The target is the head decoration protein of Negativicoccus succinicivorans.

Target sequence: MNLVNKNVGSAAWETLLAGNFPVKTRTITLKKPDKEILFGSAIGLATADKKGALVSKAASDGTEKVYGILLHDVAVADADVPAVVAVTGEFVQDHIIFADGTKADDVRLQAEDRNIYLRKLVNVDKGEK

Starting antibody Fv, numbered sequentially along each chain: VH: QVQLQESGPGLVKPSETLSVTCTVSGGSHDIDIYINGWIRQPPGKGLEWIGSILFGIPLNYNPSLKSRVTISVDTSKNQFSLKLSSVTAADTAVYYCARFMTWLIRSPSRRLVSAAEHWGQGTLVTVSS VL: DIQMTQSPSTLSASVGDSVTITCRASQSIKDGLAWYQQKPGKAPKLLIYKGSNLASGVPSRFSGSGSGTEFTLTISSLQPDDFATYYCQQTFRKRSTFGQGTKLEIK

The two are predicted to dock like this:
Amino acid sequence: MNLVNKNVGSAAWETLLAGNFPVKTRTITLKKPDKEILFGSAIGLATADKKGALVSKAASDGTEKVYGILLHDVAVADADVPAVVAVTGEFVQDHIIFADGTKADDVRLQAEDRNIYLRKLVNVDKGEK
Amino acid sequence: QVQLQESGPGLVKPSETLSVTCTVSGGSHDIDIYINGWIRQPPGKGLEWIGSILFGIPLNYNPSLKSRVTISVDTSKNQFSLKLSSVTAADTAVYYCARFMTWLIRSPSRRLVSAAEHWGQGTLVTVSS
Amino acid sequence: DIQMTQSPSTLSASVGDSVTITCRASQSIKDGLAWYQQKPGKAPKLLIYKGSNLASGVPSRFSGSGSGTEFTLTISSLQPDDFATYYCQQTFRKRSTFGQGTKLEIK
Repeated sequence: MNLVNKNVGSAAWETLLAGNFPVKTRTITLKKPDKEILFGSAIGLATADKKGALVSKAASDGTEKVYGILLHDVAVADADVPAVVAVTGEFVQDHIIFADGTKADDVRLQAEDRNIYLRKLVNVDKGEK
Repeated sequence: QVQLQESGPGLVKPSETLSVTCTVSGGSHDIDIYINGWIRQPPGKGLEWIGSILFGIPLNYNPSLKSRVTISVDTSKNQFSLKLSSVTAADTAVYYCARFMTWLIRSPSRRLVSAAEHWGQGTLVTVSS
Repeated sequence: DIQMTQSPSTLSASVGDSVTITCRASQSIKDGLAWYQQKPGKAPKLLIYKGSNLASGVPSRFSGSGSGTEFTLTISSLQPDDFATYYCQQTFRKRSTFGQGTKLEIK
């Protein structure tokens, strides 16, 4: 598979992509964000109310599983807000953000069951790591 | 090649709402997947960022204008619009619509950043009684 | 806010000269910088993104360099078409900001 082009793409979310698997999007409700949630965050849905939060392996309310990948930044707000996620696709795993302590390997198989493929790319600049 | 064209009234009275619409033609017509936005330039002065939109979700609004700014999209007409409420003479400017290109900055936190790749011709809006 | 300071504010040069315009950010913006050219009565045109990458259709006599807080735009072998105003823009923070502009005038 060819590497995702990290240079300019026309669509905003192209910098997350690691391949050509079709991307479908869906609007969800994020739980009131008490801090900024960044483009590329893995989002799970709570089973009880179907509201989104950053994926954490420590959760037990359903948000321990990846539902989708956030396609834009979400600012701090005083209420639940709409957000757009990719619910399918191939993504550069180093561009995906999880809650503290959670890594791509913790969710890889579960994400693949939903057609979300987290790829390692050997020549991706890892910055802080 | 994508083309952008601003339209709207050239004269607005103080305290009223300024409204400009950008029509996108040529190239891809699905404007939802692109970051689109607005930049203005007071006569004889520099450029000022207003804000942008992606998937109908407001992004990166200029904080000094945020309470007065609404950006919206009409995908059926391939248009996006700016509304700026409660205008004063300080809001007299050439208003530019733009479609943005993006790249990823990886550190200290991952973020999508953008620059205006395609610009409309601009339209002068004068605020005067 | 990140303040972007361009220098010089005005620059006089002749066709064939090489010139350098500097843009300084008040804090690190990594490579979150773009350069634009604007001619009188026209919309700005993107020249450089990501600090040093040429935008499509921009002649190679334009070059950008720098990262962090200091950036330069260099125009080698000036052409008549290059006399214009140049703006830098940081896109690193949510409130994007522009430099005040550098007017490049014919000597």

All structures and changes in binding described here come from computation, not measurement.

The first step, heavy M101L, gives a poorer predicted binder than the starting design. Heavy Met101, in CDR-H3, only grazes target Val8 and Gly9, yet with leucine the antibody has no reliable placement on the target. Both residues are hydrophobic, so the position may depend on methionine's flexible, unbranched shape. The starting design remains the incumbent, the best so far.

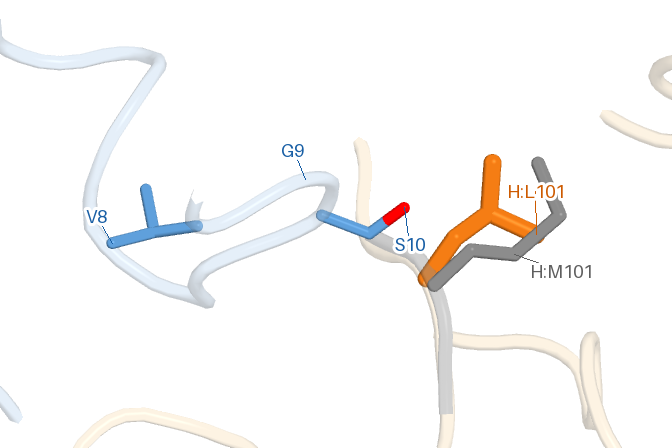
Heavy M101L beside target Val8, Gly9 and Ser10, with the old side chain gray, the new one orange and the target's residues blue. Dashes in these pictures mark polar contacts in a single prediction; the text goes by what most predictions agree on, which may be fewer bonds.

Heavy Y34D, in CDR-H1, also scores below the incumbent. The tyrosine rests against target Ser10 and Ala11, whereas the aspartate variant yields no dependable model of the complex. A broad ring probably covers these small residues better than a short, charged side chain that is costly to remove from water.

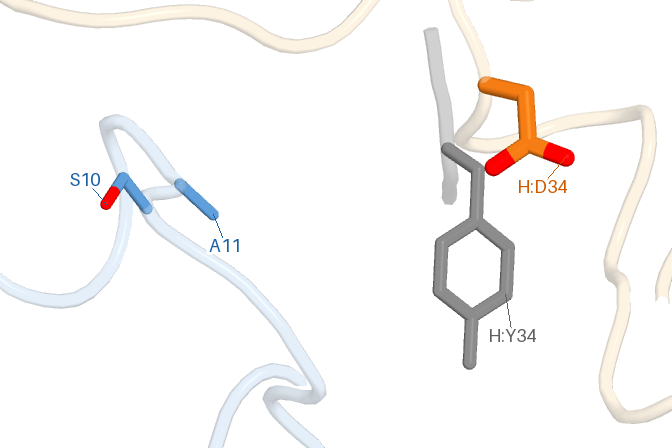
Heavy Y34D with target Ser10 and Ala11.

The replacement heavy N60Y, in CDR-H2, is predicted to boost binding. Asparagine makes no lasting contact, but tyrosine lies against target Asp73 and forms hydrogen bonds with both it and Glu36. Its longer reach plausibly brings a donor to these acidic loop residues, with a ring to add contact surface. Although heavy Leu112 loses touch with target Ala12, this design becomes the incumbent.

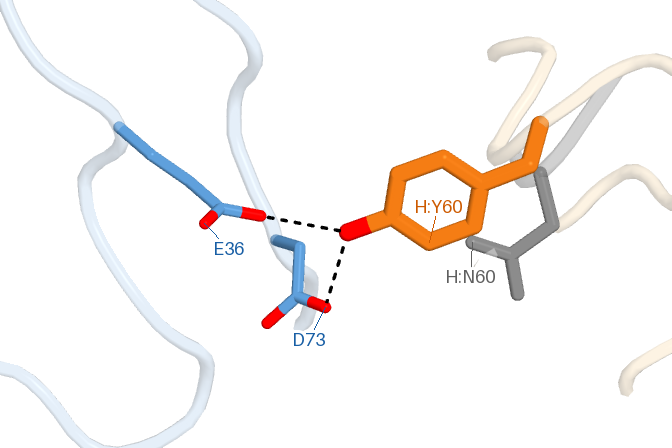
Heavy N60Y with target Glu36 and Asp73.

With heavy T102S, in CDR-H3, the design ranks far better. Threonine brushes target Ala11, Ala12 and Thr15; serine instead forms a backbone-to-backbone hydrogen bond with target Gly9. Heavy Leu104 gains a backbone hydrogen bond to target Asn7, heavy Leu54 moves from target Ala12 to His72, and heavy Ile33 gives up its backbone bond with Ala12. Removing threonine's methyl group may let the loop settle more closely along the target's N-terminal stretch. Ser102 joins Tyr60 in the incumbent's heavy chain.

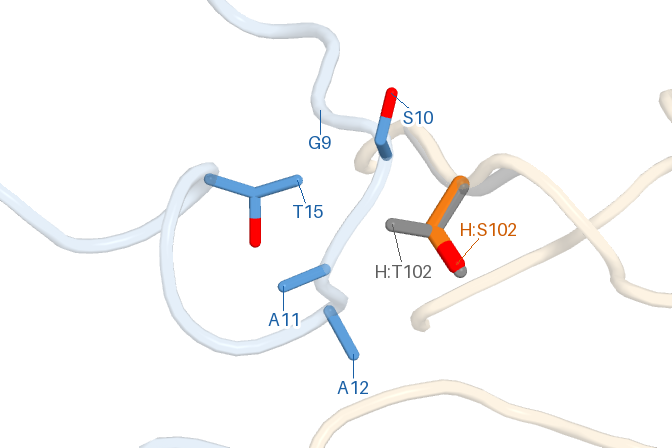
Heavy T102S with target Gly9, Ser10, Ala11, Ala12 and Thr15.

Heavy I33Q makes a much poorer predicted binder. In CDR-H1, the isoleucine sits against target Ala11 and Trp13, and glutamine retains only the Trp13 contact. A compact, branched hydrocarbon seems to suit this nonpolar patch better than an amide in need of hydrogen-bond partners.

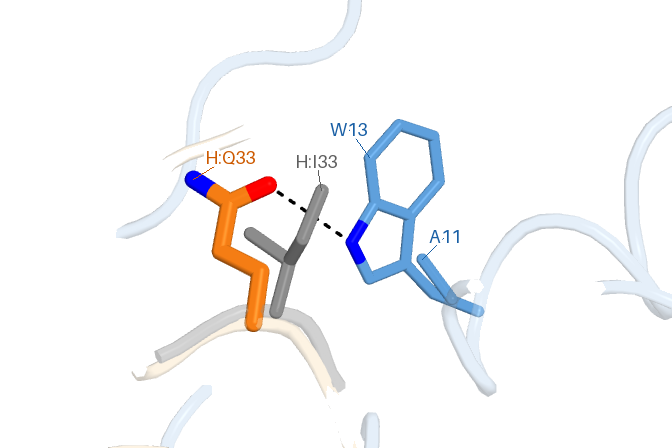
Heavy I33Q with target Ala11 and Trp13.

The next step, heavy P58I, scores far below the incumbent. This CDR-H2 proline has no persistent contact with the target, but the isoleucine variant cannot be positioned with confidence. Contacts do not explain the loss. Proline restricts the backbone and may hold the loop in shape between heavy Ile57 and Tyr60.

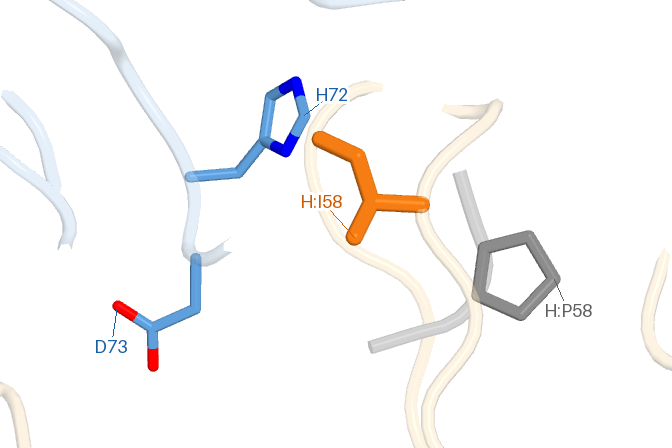
Heavy P58I near target His72 and Asp73, with the variant laid onto the incumbent's pose.

Heavy F100D is predicted to diminish binding sharply. The phenylalanine, at the base of CDR-H3, just skims target Ser10. Aspartate makes no stable contact, and the antibody takes up a different pose. So faint a contact hardly accounts for the change, which suggests that the ring supports the antibody's own structure.

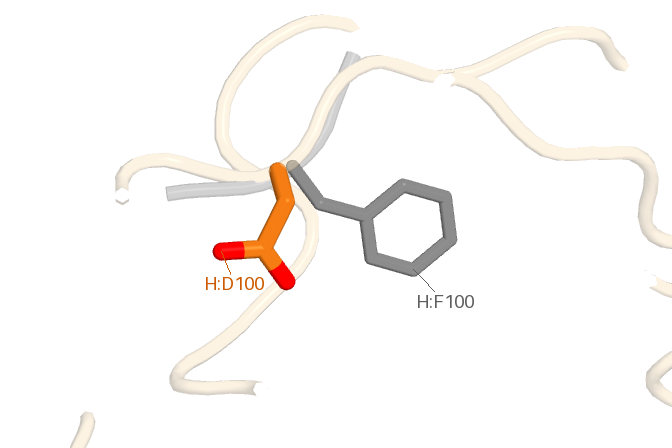
Heavy F100D, with the incumbent laid onto the new pose and no target residue close enough to be drawn.

The design carrying heavy Y60R ranks far worse. Tyrosine bonds to target Glu36 and Asp73 and leans on the latter, while arginine leaves the binding arrangement uncertain. A positive charge might seem a natural partner for these acids. Taken with the original asparagine, however, the result suggests that the site prefers a donor presented on a rigid ring.

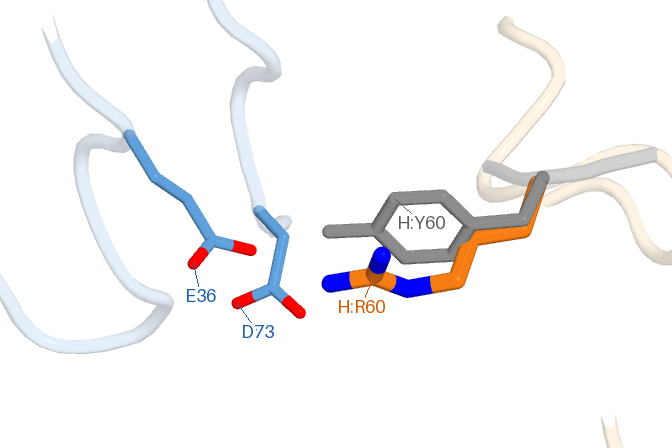
Heavy Y60R with target Glu36 and Asp73, the variant laid onto the incumbent's pose.

Heavy L104N, in CDR-H3, is a far poorer predicted binder. The leucine nestles against target Thr15, Phe39 and His95 and is tied to Asn7 by backbone hydrogen bonding. With asparagine, no trustworthy complex emerges. The side chains are similar in size, so the likely problem is a polar amide where the target favors hydrocarbon.

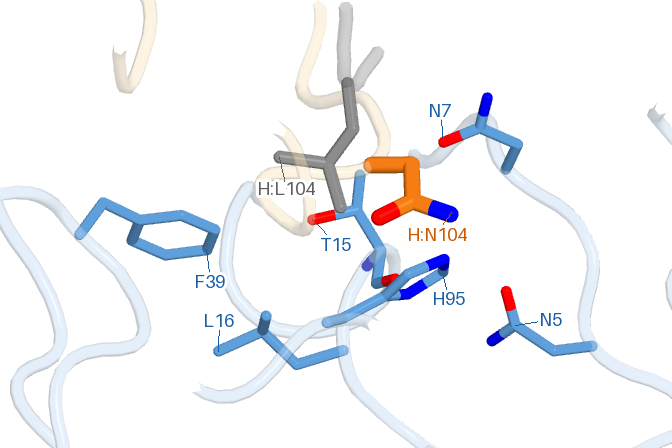
Heavy L104N among target Asn7, Thr15, Leu16, Phe39 and His95, the variant laid onto the incumbent's pose.

Predicted binding is greatly diminished by heavy I57F. The CDR-H2 isoleucine lies against target His72, and the phenylalanine variant has no well-defined position on the target. Hydrophobic character alone is evidently insufficient, perhaps because the larger, flat ring does not fit the available space.

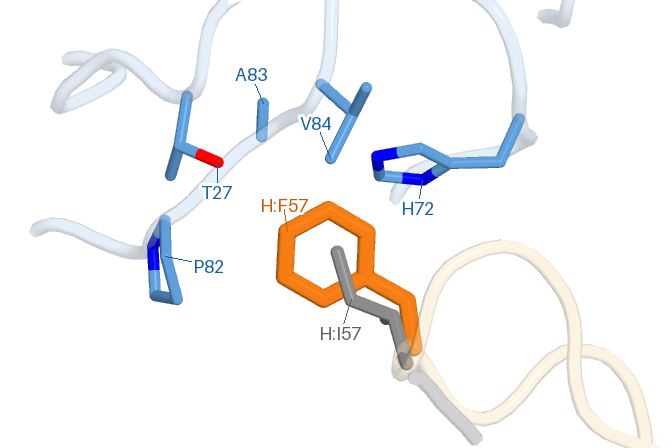
Heavy I57F near target Thr27, His72, Pro82, Ala83 and Val84, the variant laid onto the incumbent's pose.

Heavy F100Y ranks about level with the incumbent. Tyrosine grazes target Ser10 just as phenylalanine does, although heavy Leu104 loses a backbone hydrogen bond to target Asn7. Set beside the aspartate variant, this suggests that the aromatic ring is what matters and that an added hydroxyl is tolerated. The incumbent keeps phenylalanine.

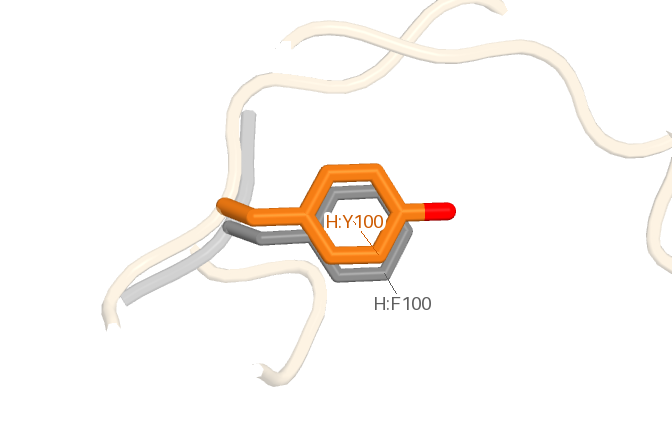
Heavy F100Y, with no target residue close enough to be drawn.

The replacement heavy L104Y scores far below the incumbent. Leucine's fit against target Thr15, Phe39 and His95, with its backbone link to Asn7, gives way to an uncertain complex. Tyrosine offers plenty of nonpolar surface, but its length and hydroxyl may be hard to accommodate here.

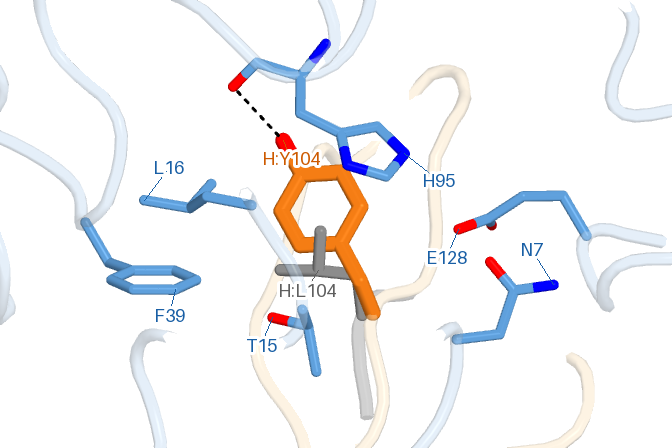
Heavy L104Y with target Asn7, Thr15, Leu16, Phe39, His95 and Glu128.

Heavy L104S likewise ranks far worse. No reliable pose is found, and serine is probably too small and polar to fill leucine's place against target Thr15, Phe39 and His95. All the replacements at this position could in principle make the same backbone bonds to target Asn7, so it appears to take a medium-sized aliphatic side chain to seat the loop.

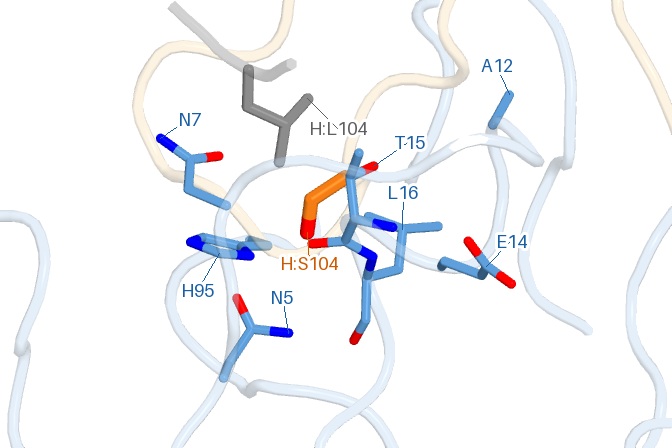
Heavy L104S near target Asn7, Ala12, Thr15, Leu16 and His95, the variant laid onto the incumbent's pose.

A large drop in predicted binding follows heavy M101H. In the incumbent, methionine lightly touches target Val8, Gly9 and Ser10; with histidine, the antibody's placement becomes doubtful. These slight contacts explain little, but histidine and leucine are both wider near the backbone than methionine, consistent with a need for a slender, adaptable side chain.

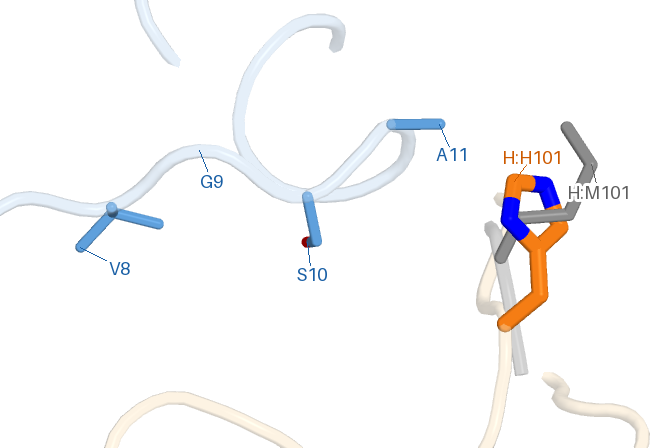
Heavy M101H with target Val8, Gly9, Ser10 and Ala11.

Heavy S109G, in CDR-H3, produces a much poorer predicted binder. Serine has only a glancing contact with target Leu38, and glycine has no steady one. The pose shifts, costing heavy Leu54 its contact with target His72, heavy Leu104 a backbone bond to target Asn7, and heavy Arg111 its salt bridge with target Glu36. Glycine's extra backbone freedom may unsettle the loop, with effects that spread across the interface.

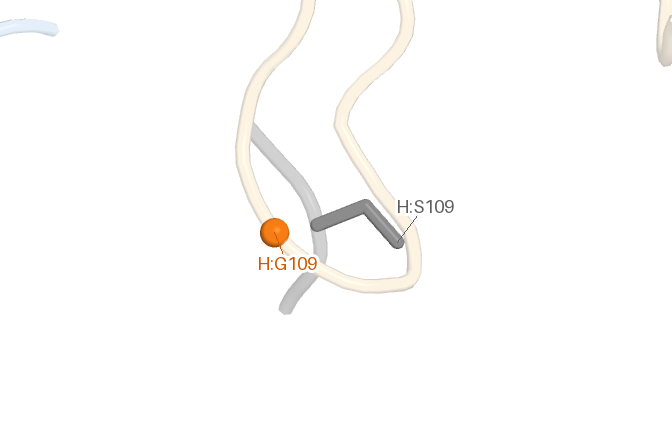
Heavy S109G, with no target residue close enough to be drawn.

In CDR-L1, light D31W scores far below the incumbent. The aspartate has no consistent contact with the target, yet tryptophan leaves the complex poorly defined. No lost contact explains this result. The bulky ring may crowd the target's nearby C-terminal tail or disturb the antibody's own loops.

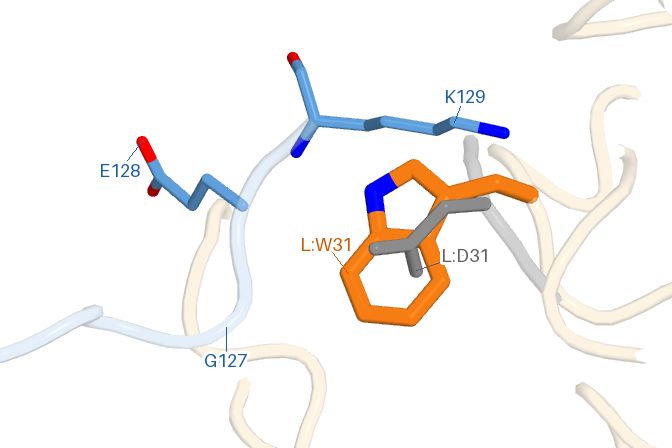
Light D31W near target Gly127, Glu128 and Lys129.

Heavy F55I, in CDR-H2, ranks far worse. Phenylalanine spans target Trp13, Leu71 and Val84, a hydrophobic cluster, while the isoleucine variant finds no convincing placement. Isoleucine is also nonpolar, but it probably lacks the reach and flat face needed to cover that cluster.

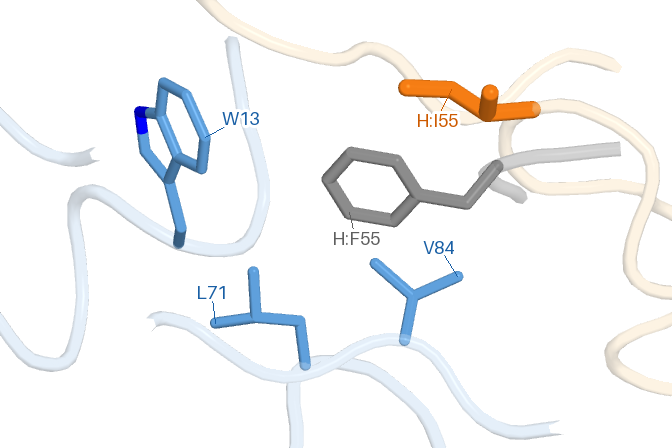
Heavy F55I with target Trp13, Leu71 and Val84, the variant laid onto the incumbent's pose.

The best design overall carries heavy N60Y and T102S. It is a far better predicted binder than the starting antibody, and its interface is modelled with confidence.

Final sequence: VH: QVQLQESGPGLVKPSETLSVTCTVSGGSHDIDIYINGWIRQPPGKGLEWIGSILFGIPLYYNPSLKSRVTISVDTSKNQFSLKLSSVTAADTAVYYCARFMSWLIRSPSRRLVSAAEHWGQGTLVTVSS VL: DIQMTQSPSTLSASVGDSVTITCRASQSIKDGLAWYQQKPGKAPKLLIYKGSNLASGVPSRFSGSGSGTEFTLTISSLQPDDFATYYCQQTFRKRSTFGQGTKLEIK

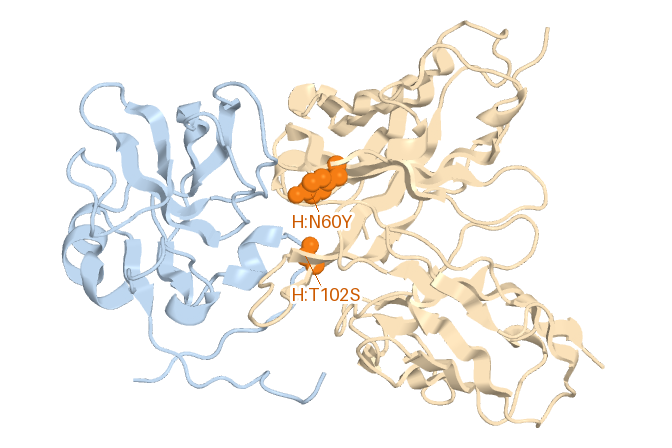
The whole final complex, with the target pale blue, the antibody pale orange and the side chains that differ from the start shown as orange spheres.

Against this target, the predictions favor an interface carried mainly by the heavy chain, with nonpolar side chains closely matched in shape to their sites. Heavy Leu104 suits target Thr15, Phe39 and His95, heavy Phe55 covers target Trp13, Leu71 and Val84, and heavy Ile57 meets target His72. Heavy Ile33 and Tyr34 supply a branched hydrocarbon and a ring for the stretch from target Ser10 to Trp13.

For polar recognition, the predictions favor tyrosine at heavy position 60, facing target Glu36 and Asp73, and a small serine at heavy position 102, where CDR-H3 forms backbone bonds with target Gly9 and, through Leu104, Asn7. The modelled interface also includes heavy Arg110 bonding to the backbone of target Asp94, heavy Arg111 pairing with target Glu36, and heavy Trp103 and light Tyr49 resting on target Val8, although no step tests these residues directly.

Positions with little direct contact matter too: the predictions favor keeping heavy Pro58, Met101 and Ser109, light Asp31, and an aromatic ring at heavy position 100. They disfavor polar side chains in the nonpolar sites, added bulk at heavy positions 57 and 104 or light position 31, glycine at heavy position 109, and trading heavy Tyr60 for arginine on the strength of charge alone.